# Reading Antibody Substitutions Against the Heme-Degrading Monooxygenase HmoA

The surface this antibody covers on HmoA from Paenibacillaceae has two parts: a largely nonpolar patch where helices and a short loop meet, and an adjoining extended loop with exposed backbone and acidic side chains. All structures and binding effects here are model predictions, and experiments might show something different.

Target sequence, possibly one domain of the protein: MISEVASLYIIDGLASEFESQFRRASPLLSGSRGYISHELHKCIEERNKYLLMIKWRSVSDHLISFKQSTAYEEWRLMLAPFFDSAVEAEHYISIRLPSTNSDTSKVSEGPI

Starting antibody Fv: VH: QVQLVQSGGGVVQPGRSLKLSCLASGYTFTKGWMNWVKQRPGRGLEWIGRINTRVGYTHYNQDFKDRFTISRDKSKNTLYLQMNSLRPEDTAVYYCARDIQFEGLDWGQGTLVTVSS VL: DIQMTQSPSTLSASVGDRVTITCKASENINTFLSWYQQKPGKAPKLLIYGASNLHTGVPSRFSGSGSGTDFTLTISSLQPDDFATYYCGQLKGRPSTFGQGTKVEVK

In silico complex, binder last:
């Protein structure tokens, strides 16, 4: 399972229209092979900045199945007019962390 | 087929103004950015700026921002470069170019501007 | 500003040679790099976009590679039509910037 993360910078004044168009475009993403979930987060500290987070089964599902699809082309054409800059994405593997004390009445991790 | 047909060049005296045109066809004009690029004779390429053709929002190279203005007319599928207070060093070929989502440029044929006394 | 430095500035080659041109960005530009071919008196022609994607109608002997700061254009077997000046360019940073060019000429 891979997390794709991209910062999106939206042309000033177009944030509300972008959010509406993103909702319309979401089925193109969620209908894709290997898709698990996605979230769009609006930055509190910086206007017109968003974080897009997408979970995929694998990098090849993202790079091969989606990026080469007609769904990707349509998704891109619907959203690209709103971007103030190039969109770059990075891919992450989750690092398992110990549960917090609020979650672990039955098991404590060692001296960590 | 994407085509960018440029016009409006010529020979002008220093201190004068000139407006270049770039007619776009073969794609949806309002779905992207369009750029202007300068090339002096025998020199490299120098980016002037770009405009979002849907909303008219612009980015400029600071070297050109005070004398050059980029605009467009959506009803005519036409991009413009207004050049004011022209100097001899503005003598160049000026290209319009379609932006491919910040990954590359698709160029018009170029327009020669000659600024001489 | 992101500086784009091409190497070499001039390259002498024969038909059939493998030609390699490099482009170095002063900052990370991910894969937002393009390659252009320009012949005297003509507009630049897009060859490669997004570092490695061949533009429509460009012969398959052209290829691009690299990411981050170091990029390469390769012509696998030089043809007579390939003698020209080549530019790299980036549109990620503002201002957009281009390399100084590499002239590929007859040996």
């Amino acid at each position: 399972m891979i997390s794709e993360v991209a910062s999106l910078y939206i042309i000033d004044g177009l944030a509300s229209e972008f959010e509406s168009q993103f909702r319309r475009a979401s089925p193109l993403l969620s209908g894709s092979r290997g898709y698990i979930s996605h979230e769009l987060h609006k930055c509190i500290e910086e206007r017109n900045k968003y974080l897009l987070m997408i979970k995929w089964r694998s990098v090849s599902d993202h790079l091969i199945s989606f990026k080469q699809s007609t769904a990707y082309e349509e998704w891109r054409l619907m959203l690209a007019p709103f971007f103030d800059s190039a969109v770059e994405a990075e891919h992450y593997i989750s690092i398992r962390l110990p549960s917090t004390n609020s979650d672990t009445s039955k098991v404590s991790e060692g001296p960590i | 087929q994407v085509q960018l047909v440029q016009s409006g060049g010529g020979v002008v005296q220093p201190g004068r103004s000139l407006k270049l045109s770039c007619l776009a066809s073969g794609y949806t004009f309002t779905k992207g950015w369009m750029n202007w690029v300068k090339q002096r004779p025998g020199r490299g390429l120098e980016w002037i700026g770009r405009i979002n053709t849907r909303v008219g929002y612009t980015h400029y190279n600071q070297d050109f921002k005070d004398r050059f203005t980029i605009s467009r007319d959506k009803s005519k599928n036409t991009l413009y470069l207004q050049m004011n207070s022209l100097r001899p060093e503005d003598t160049a070929v000026y290209y319009c170019a379609r932006d491919i989502q910040f990954e590359g440029l698709d160029w018009g044929q170029g327009t020669l501007v000659t600024v001489s006394s | 500003d992101i500086q784009m430095t091409q190497s070499p500035s001039t390259l002498s080659a024969s038909v059939g040679d493998r030609v390699t041109i490099t482009c170095k960005a002063s900052e990370n530009i991910n894969t937002f790099l393009s390659w252009y071919q320009q012949k005297p008196g003509k507009a630049p022609k897009l060859l490669i976009y997004g570092a490695s994607n061949l533009h429509t109608g460009v012969p398959s002997r052209f290829s691009g590679s690299g990411s981050g700061t170091d990029f390469t254009l390769t012509i696998s077997s030089l043809q007579p039509d390939d003698f020209a000046t080549y530019y790299c360019g980036q549109l990620k940073g503002r201002p957009s910037t281009f390399g100084q060019g590499t002239k590929v000429e007859v040996k």

Numbering runs sequentially along each chain and follows no antibody scheme. At the start, heavy-chain CDR-H2 lies over target I11, L14, E17 and P81, while residues from both antibody chains line the target loop from F83 to E88. Each mutant is compared with the parent sequence, meaning the best design so far.

## Light-chain R94→S

Light-chain R94, in CDR-L3, forms a salt bridge with target D84. When R94→S is introduced into the parent sequence, predicted binding declines sharply, and the parent stays. The mutant cannot be placed reliably on the target. Serine is short and uncharged, so losing the ion pair is the likely cause.

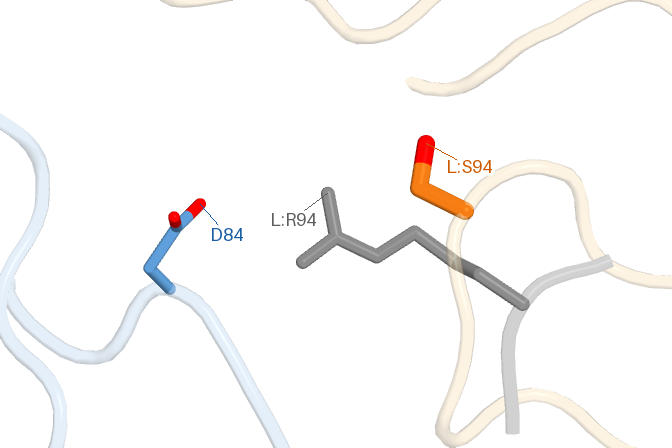
Light-chain R94→S beside target D84, with the old side chain gray, the new one orange and target residues blue. Only one of the repeated predictions is pictured each time, with dashes for its possible hydrogen bonds; the text follows the consensus of the predictions, so the two can differ.

## Heavy-chain F102→G

Heavy-chain F102, in CDR-H3, rests against target S85 and A86. With F102→G, the modelled complex is weaker, and the substitution is dropped. No dependable binding mode emerges. Glycine probably leaves this stretch of the target uncovered and may also loosen CDR-H3.

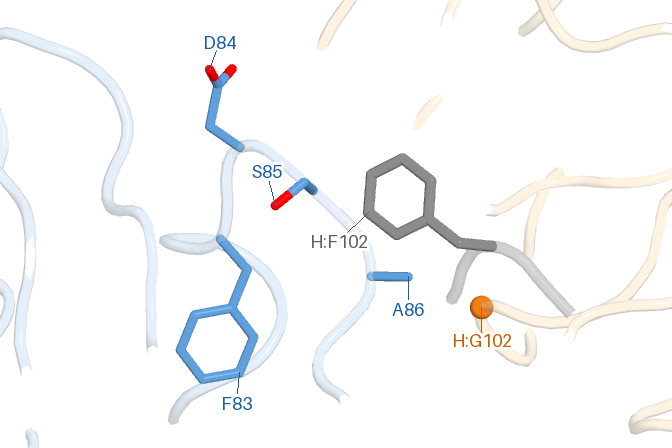
Heavy-chain F102→G, laid onto the parent's pose, with target F83, D84, S85 and A86.

## Heavy-chain F102→M

Methionine now replaces the same ring over target S85 and A86. F102→M seems to hurt predicted binding badly, so phenylalanine stays. The mutant's placement is again uncertain. Methionine is nonpolar but flexible, and may be a poor stand-in for a rigid, flat surface.

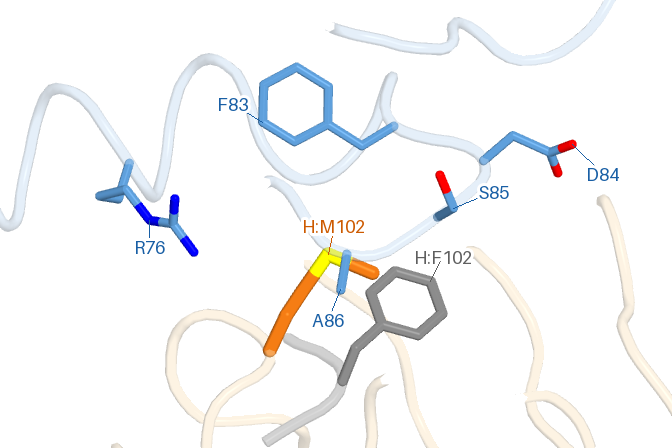
Heavy-chain F102→M with target R76, F83, D84, S85 and A86.

## Heavy-chain K31→T

Heavy-chain K31, in CDR-H1, only grazes target P81. If the antibody is given K31→T, it is predicted to bind more strongly, and this mutant becomes the parent sequence. Threonine lightly brushes target L77, A80 and P81. Such faint contacts explain little, though a compact, neutral side chain may suit this nonpolar edge better than a long, charged one.

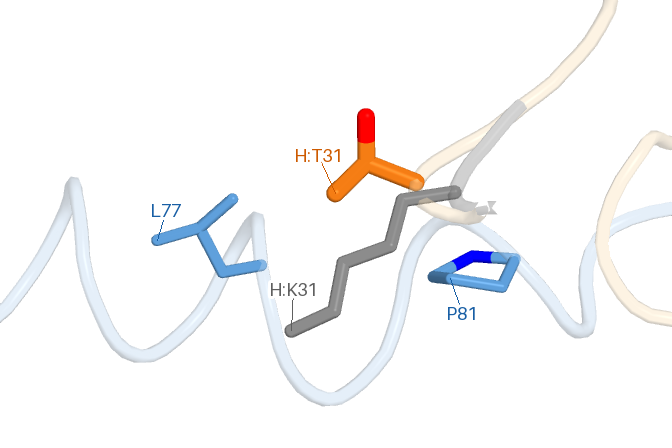
Heavy-chain K31→T with target L77 and P81.

## Heavy-chain F102→L

Leucine offers a branched alternative to the phenylalanine lying on target S85 and A86. Should the antibody carry F102→L, its predicted affinity falls steeply, and the parent is kept. The model finds no convincing arrangement for the complex. Taken together, the mutants here suggest that the ring's shape matters beyond its hydrophobicity. Why glycine costs less than leucine or methionine remains unexplained.

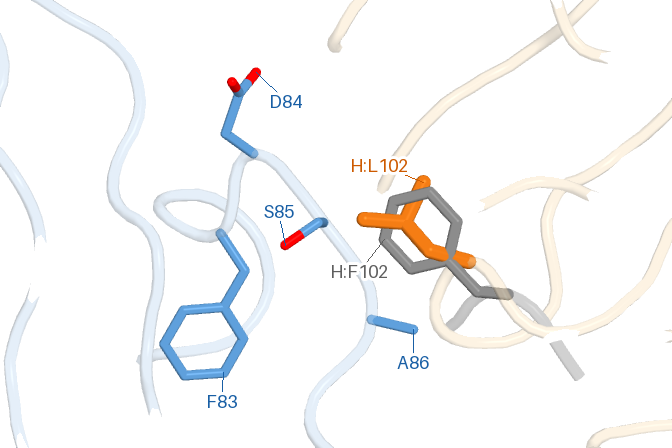
Heavy-chain F102→L with target F83, D84, S85 and A86.

## Heavy-chain R54→Y

Heavy-chain R54, in CDR-H2, forms a salt bridge with target E17 in the starting design, but in the current parent it lies against target P81 and F82. The takeaway for R54→Y is that predicted binding improves, and the substitution is carried forward. Tyrosine keeps the contacts with P81 and F82, leans on E17 and hydrogen-bonds to it. An aromatic ring plausibly fits the proline and phenylalanine better than a flexible, charged chain.

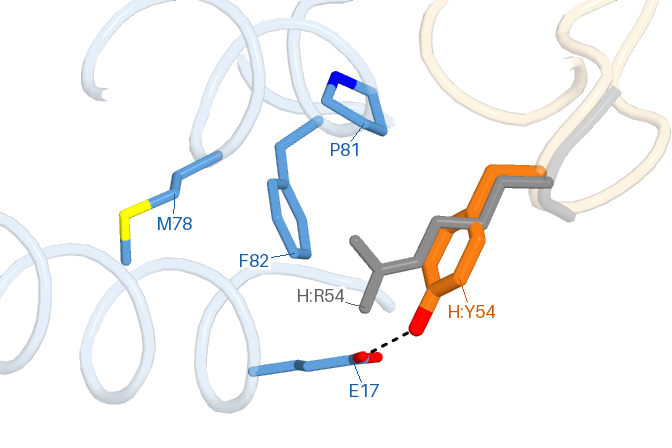
Heavy-chain R54→Y with target E17, M78, P81 and F82.

## Heavy-chain V55→A/Y57→A and light-chain L91→G

In CDR-H2, heavy-chain V55 touches target I11 and L14, and Y57 sits against I11. Light-chain L91, in CDR-L3, has no lasting target contact. When all three substitutions enter the parent sequence, computed binding improves, and the mutant becomes the new parent.

Heavy-chain A55 retains I11, A57 only skims it, and light-chain G91 still makes no steady contact. Heavy-chain T31 also loses touch with target L77. The thinner contacts do not explain the gain. Smaller side chains may let the loops settle better, but no single substitution can be credited.

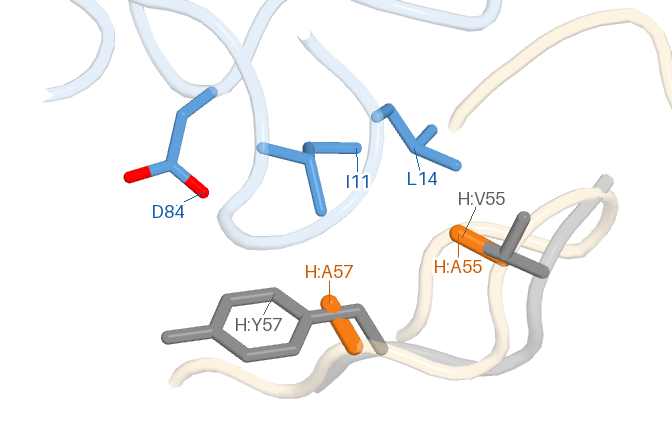
Heavy-chain V55→A/Y57→A with target I11, L14 and D84.

## Heavy-chain Y54→T

Heavy-chain Y54 now covers target L14, E17, P81 and F82 and hydrogen-bonds to E17. With Y54→T, the predicted complex is weaker, so tyrosine stays. Threonine just reaches P81. Although it has a hydroxyl too, it appears too short to span the patch.

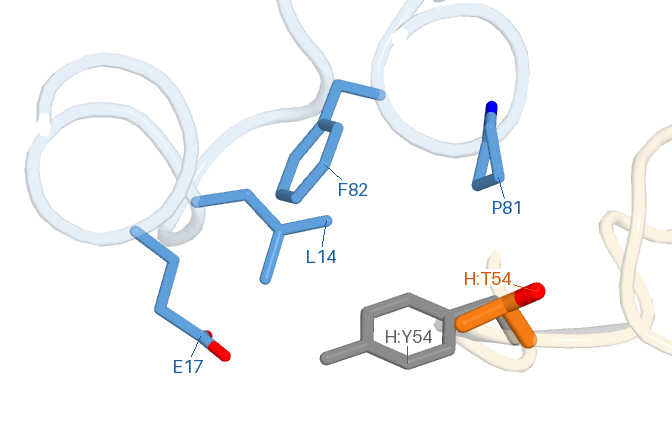
Heavy-chain Y54→T with target L14, E17, P81 and F82.

## Heavy-chain R50→T/Y54→L/A55→L

Heavy-chain R50 grazes target D84, Y54 spans the patch around E17 and P81, and A55 touches I11. R50→T/Y54→L/A55→L seems to hurt modelled binding severely and is discarded.

T50 has no steady contact, L54 keeps only P81, and L55 shifts to target L14 and F82. Heavy-chain A57 gains contact with target I11, and F102 with target F83 and D84. Meanwhile heavy-chain Q101 stops resting on target A80, and light-chain K92 on target E88. These scattered changes suggest that the whole antibody shifts, and the blame cannot be assigned to one substitution.

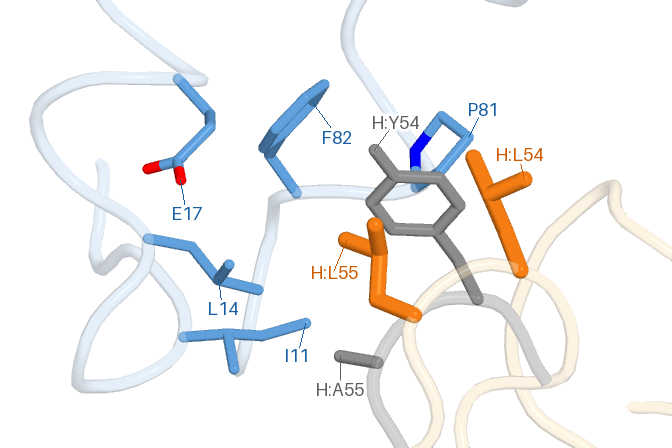
Heavy-chain Y54→L/A55→L with target I11, L14, E17, P81 and F82.

## Heavy-chain A55→Y

Heavy-chain A55 sits against target I11, next door to Y54. If the antibody is given A55→Y, it is expected to bind far less strongly, so alanine is retained. The new tyrosine covers target L14, E17, P81 and F82 and hydrogen-bonds to E17, while Y54 loses that bond and its contacts with E17 and P81. The two rings apparently compete for one site, so the new contacts come at a neighbor's expense.

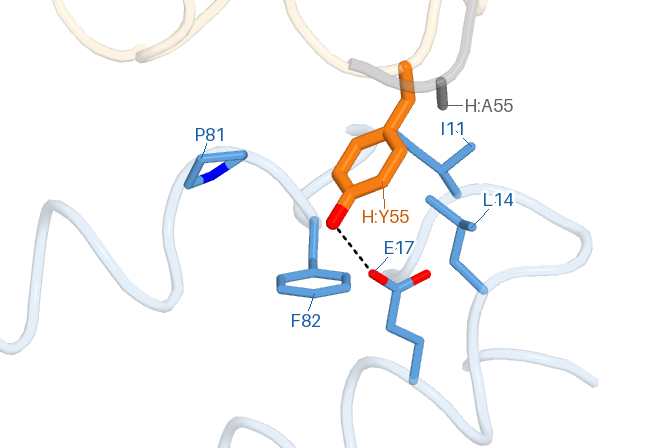
Heavy-chain A55→Y with target I11, L14, E17, P81 and F82.

## Heavy-chain Y54→S

Serine replaces the heavy-chain tyrosine that lies across target L14, E17, P81 and F82. Should the antibody carry Y54→S, its computed affinity falls, and the parent stands. Serine makes no persistent target contact, and heavy-chain T31 regaining target L77 does not compensate. As with threonine, the likely problem is an uncovered patch.

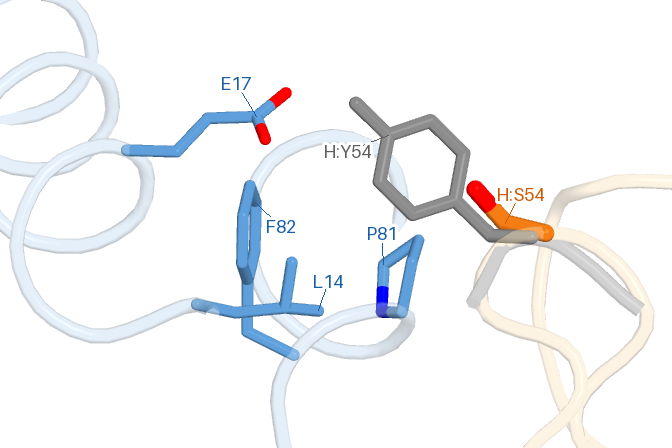
Heavy-chain Y54→S with target L14, E17, P81 and F82.

## Heavy-chain Y54→H

Histidine puts a smaller, more polar ring where tyrosine covers that patch and bonds to target E17. For Y54→H, the takeaway is that predicted binding holds steady, and the parent keeps its tyrosine. Histidine preserves the hydrogen bond to E17 and the contact with P81, while giving up L14 and F82. A flat ring against the proline, with a polar link to the glutamate, seems sufficient.

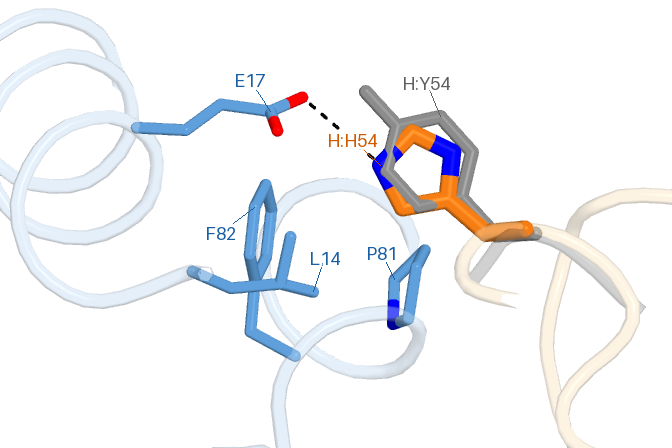
Heavy-chain Y54→H with target L14, E17, P81 and F82.

## Heavy-chain T30→S

Heavy-chain T30, in CDR-H1, makes only glancing contact with target P81. When T30→S is introduced into the parent sequence, modelled binding stays about level, and the substitution is not adopted. Serine brushes P81 in the same way, suggesting that threonine's methyl group contributes little.

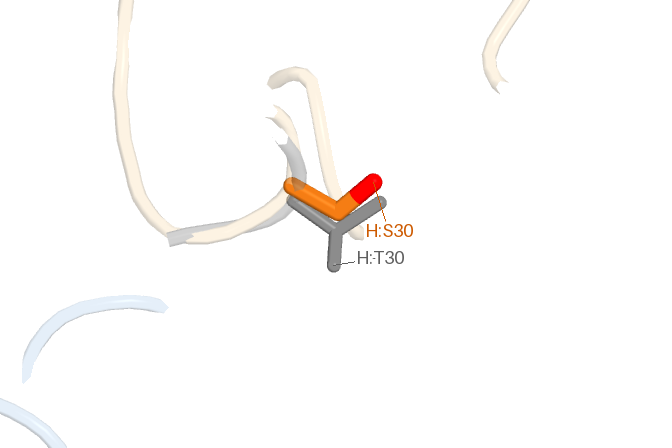
Heavy-chain T30→S, with no target residue close enough to be drawn.

## Heavy-chain Y54→F

This substitution removes the hydroxyl through which heavy-chain Y54 bonds to target E17. With Y54→F, the predicted complex is essentially no different, and the parent remains. Phenylalanine still covers target L14, P81 and F82 but loses E17. The hydrogen bond therefore looks dispensable. What tyrosine, histidine and phenylalanine share is an aromatic ring against P81.

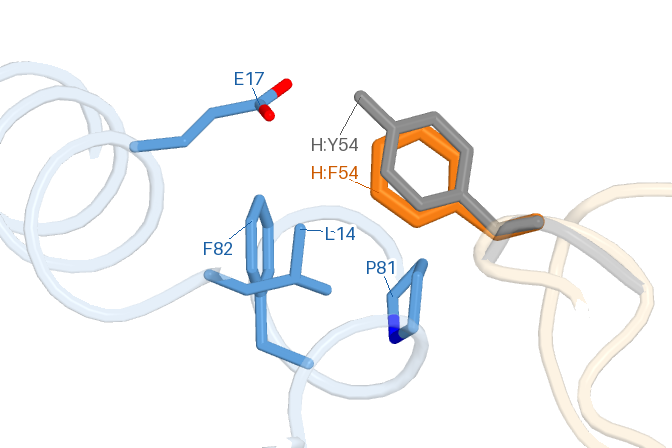
Heavy-chain Y54→F with target L14, E17, P81 and F82.

## Heavy-chain I100→F

Heavy-chain I100 lies in CDR-H3 without any sustained target contact. I100→F seems not to matter for predicted binding, so isoleucine stays. Phenylalanine does not engage the target either, which probably explains why the extra bulk brings nothing.

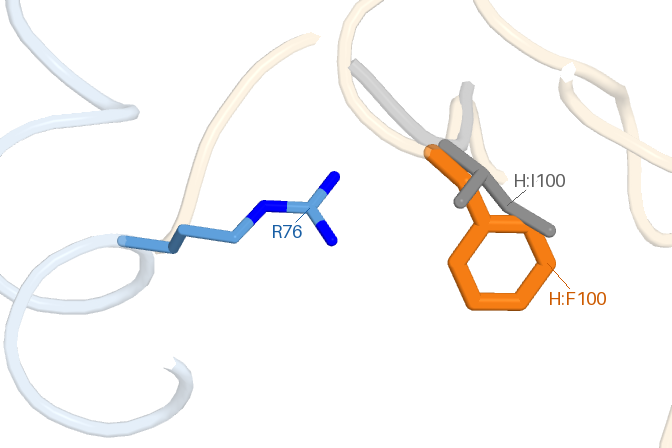
Heavy-chain I100→F with target R76.

## Heavy-chain T30→L

Leucine brings a larger, nonpolar side chain to the spot where heavy-chain T30 skims target P81. If the antibody is given T30→L, it is expected to bind about as strongly, and the parent is unchanged. Leucine also only skims P81. This position appears too peripheral for modest changes in size or polarity to count.

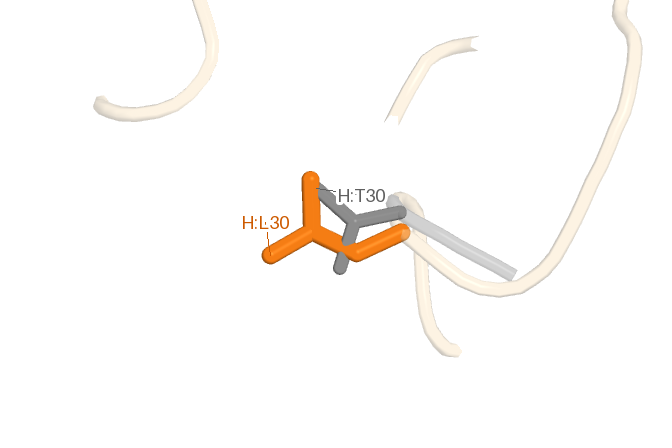
Heavy-chain T30→L, with no target residue near enough to be drawn.

## Heavy-chain N52→Y

Heavy-chain N52, in CDR-H2, touches target I11 and hydrogen-bonds to the backbone of target P81. Should the antibody carry N52→Y, its predicted affinity drops sharply, and asparagine is kept. No trustworthy pose is found for the mutant. Tyrosine probably crowds this spot and cannot reproduce the short amide's backbone bond.

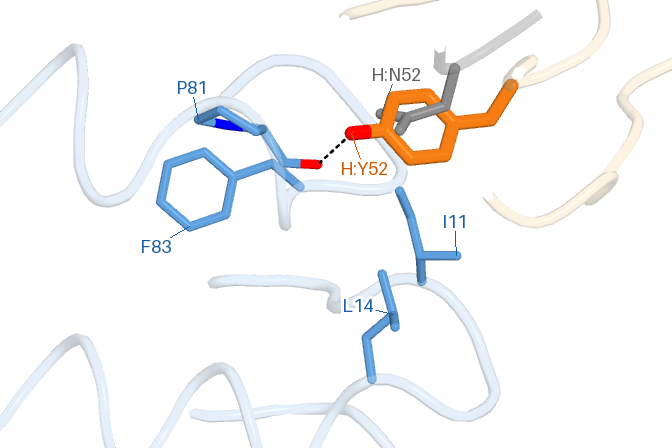
Heavy-chain N52→Y with target I11, L14, P81 and F83.

## The resulting antibody

The best design overall carries heavy-chain K31→T/R54→Y/V55→A/Y57→A and light-chain L91→G. It is predicted to bind far better than the starting antibody, and its interface is modelled with confidence.

Final sequence: VH: QVQLVQSGGGVVQPGRSLKLSCLASGYTFTTGWMNWVKQRPGRGLEWIGRINTYAGATHYNQDFKDRFTISRDKSKNTLYLQMNSLRPEDTAVYYCARDIQFEGLDWGQGTLVTVSS VL: DIQMTQSPSTLSASVGDRVTITCKASENINTFLSWYQQKPGKAPKLLIYGASNLHTGVPSRFSGSGSGTDFTLTISSLQPDDFATYYCGQGKGRPSTFGQGTKVEVK

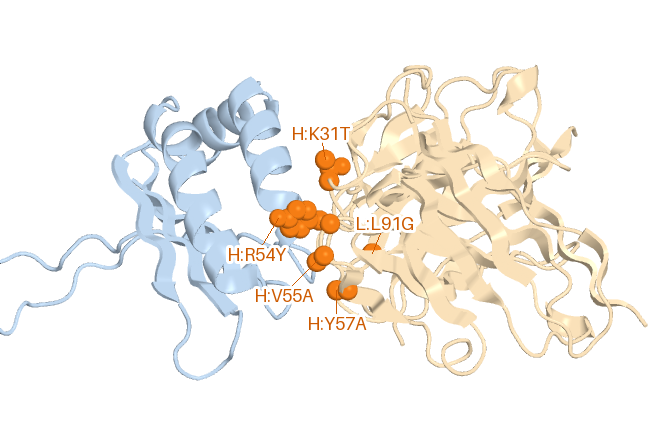
The whole final complex, with the target pale blue, the antibody pale orange and side chains that differ from the start as orange spheres.

## What this target wants from a binder

Along the target's extended loop, the predictions favor arginine at light-chain 94 to pair with D84 and phenylalanine at heavy-chain 102 to cover S85 and A86. Other contacts persist from start to finish but are not tested by substitution. Heavy-chain W33 bonds to the backbone of target F83, heavy-chain H59 bonds to target D84, and light-chain N30, F32 and K92 gather around target E88, with K92 forming a salt bridge.

On the nonpolar patch, the predictions favor an aromatic ring at heavy-chain 54 against target P81, with a hydrogen bond to E17 optional. They also favor asparagine at heavy-chain 52 to reach the P81 backbone, and threonine over lysine at heavy-chain 31. Small residues at heavy-chain 55 and 57 and light-chain 91 are favored as a set, while heavy-chain 30 and 100 tolerate the changes tried.

The predictions argue against replacing light-chain R94 with serine, trading the heavy-chain F102 ring for glycine or an aliphatic side chain, and shrinking heavy-chain 54 to a small polar residue. They also disfavor tyrosine at heavy-chain 52 or 55, where added bulk seems to disrupt contacts the antibody already makes.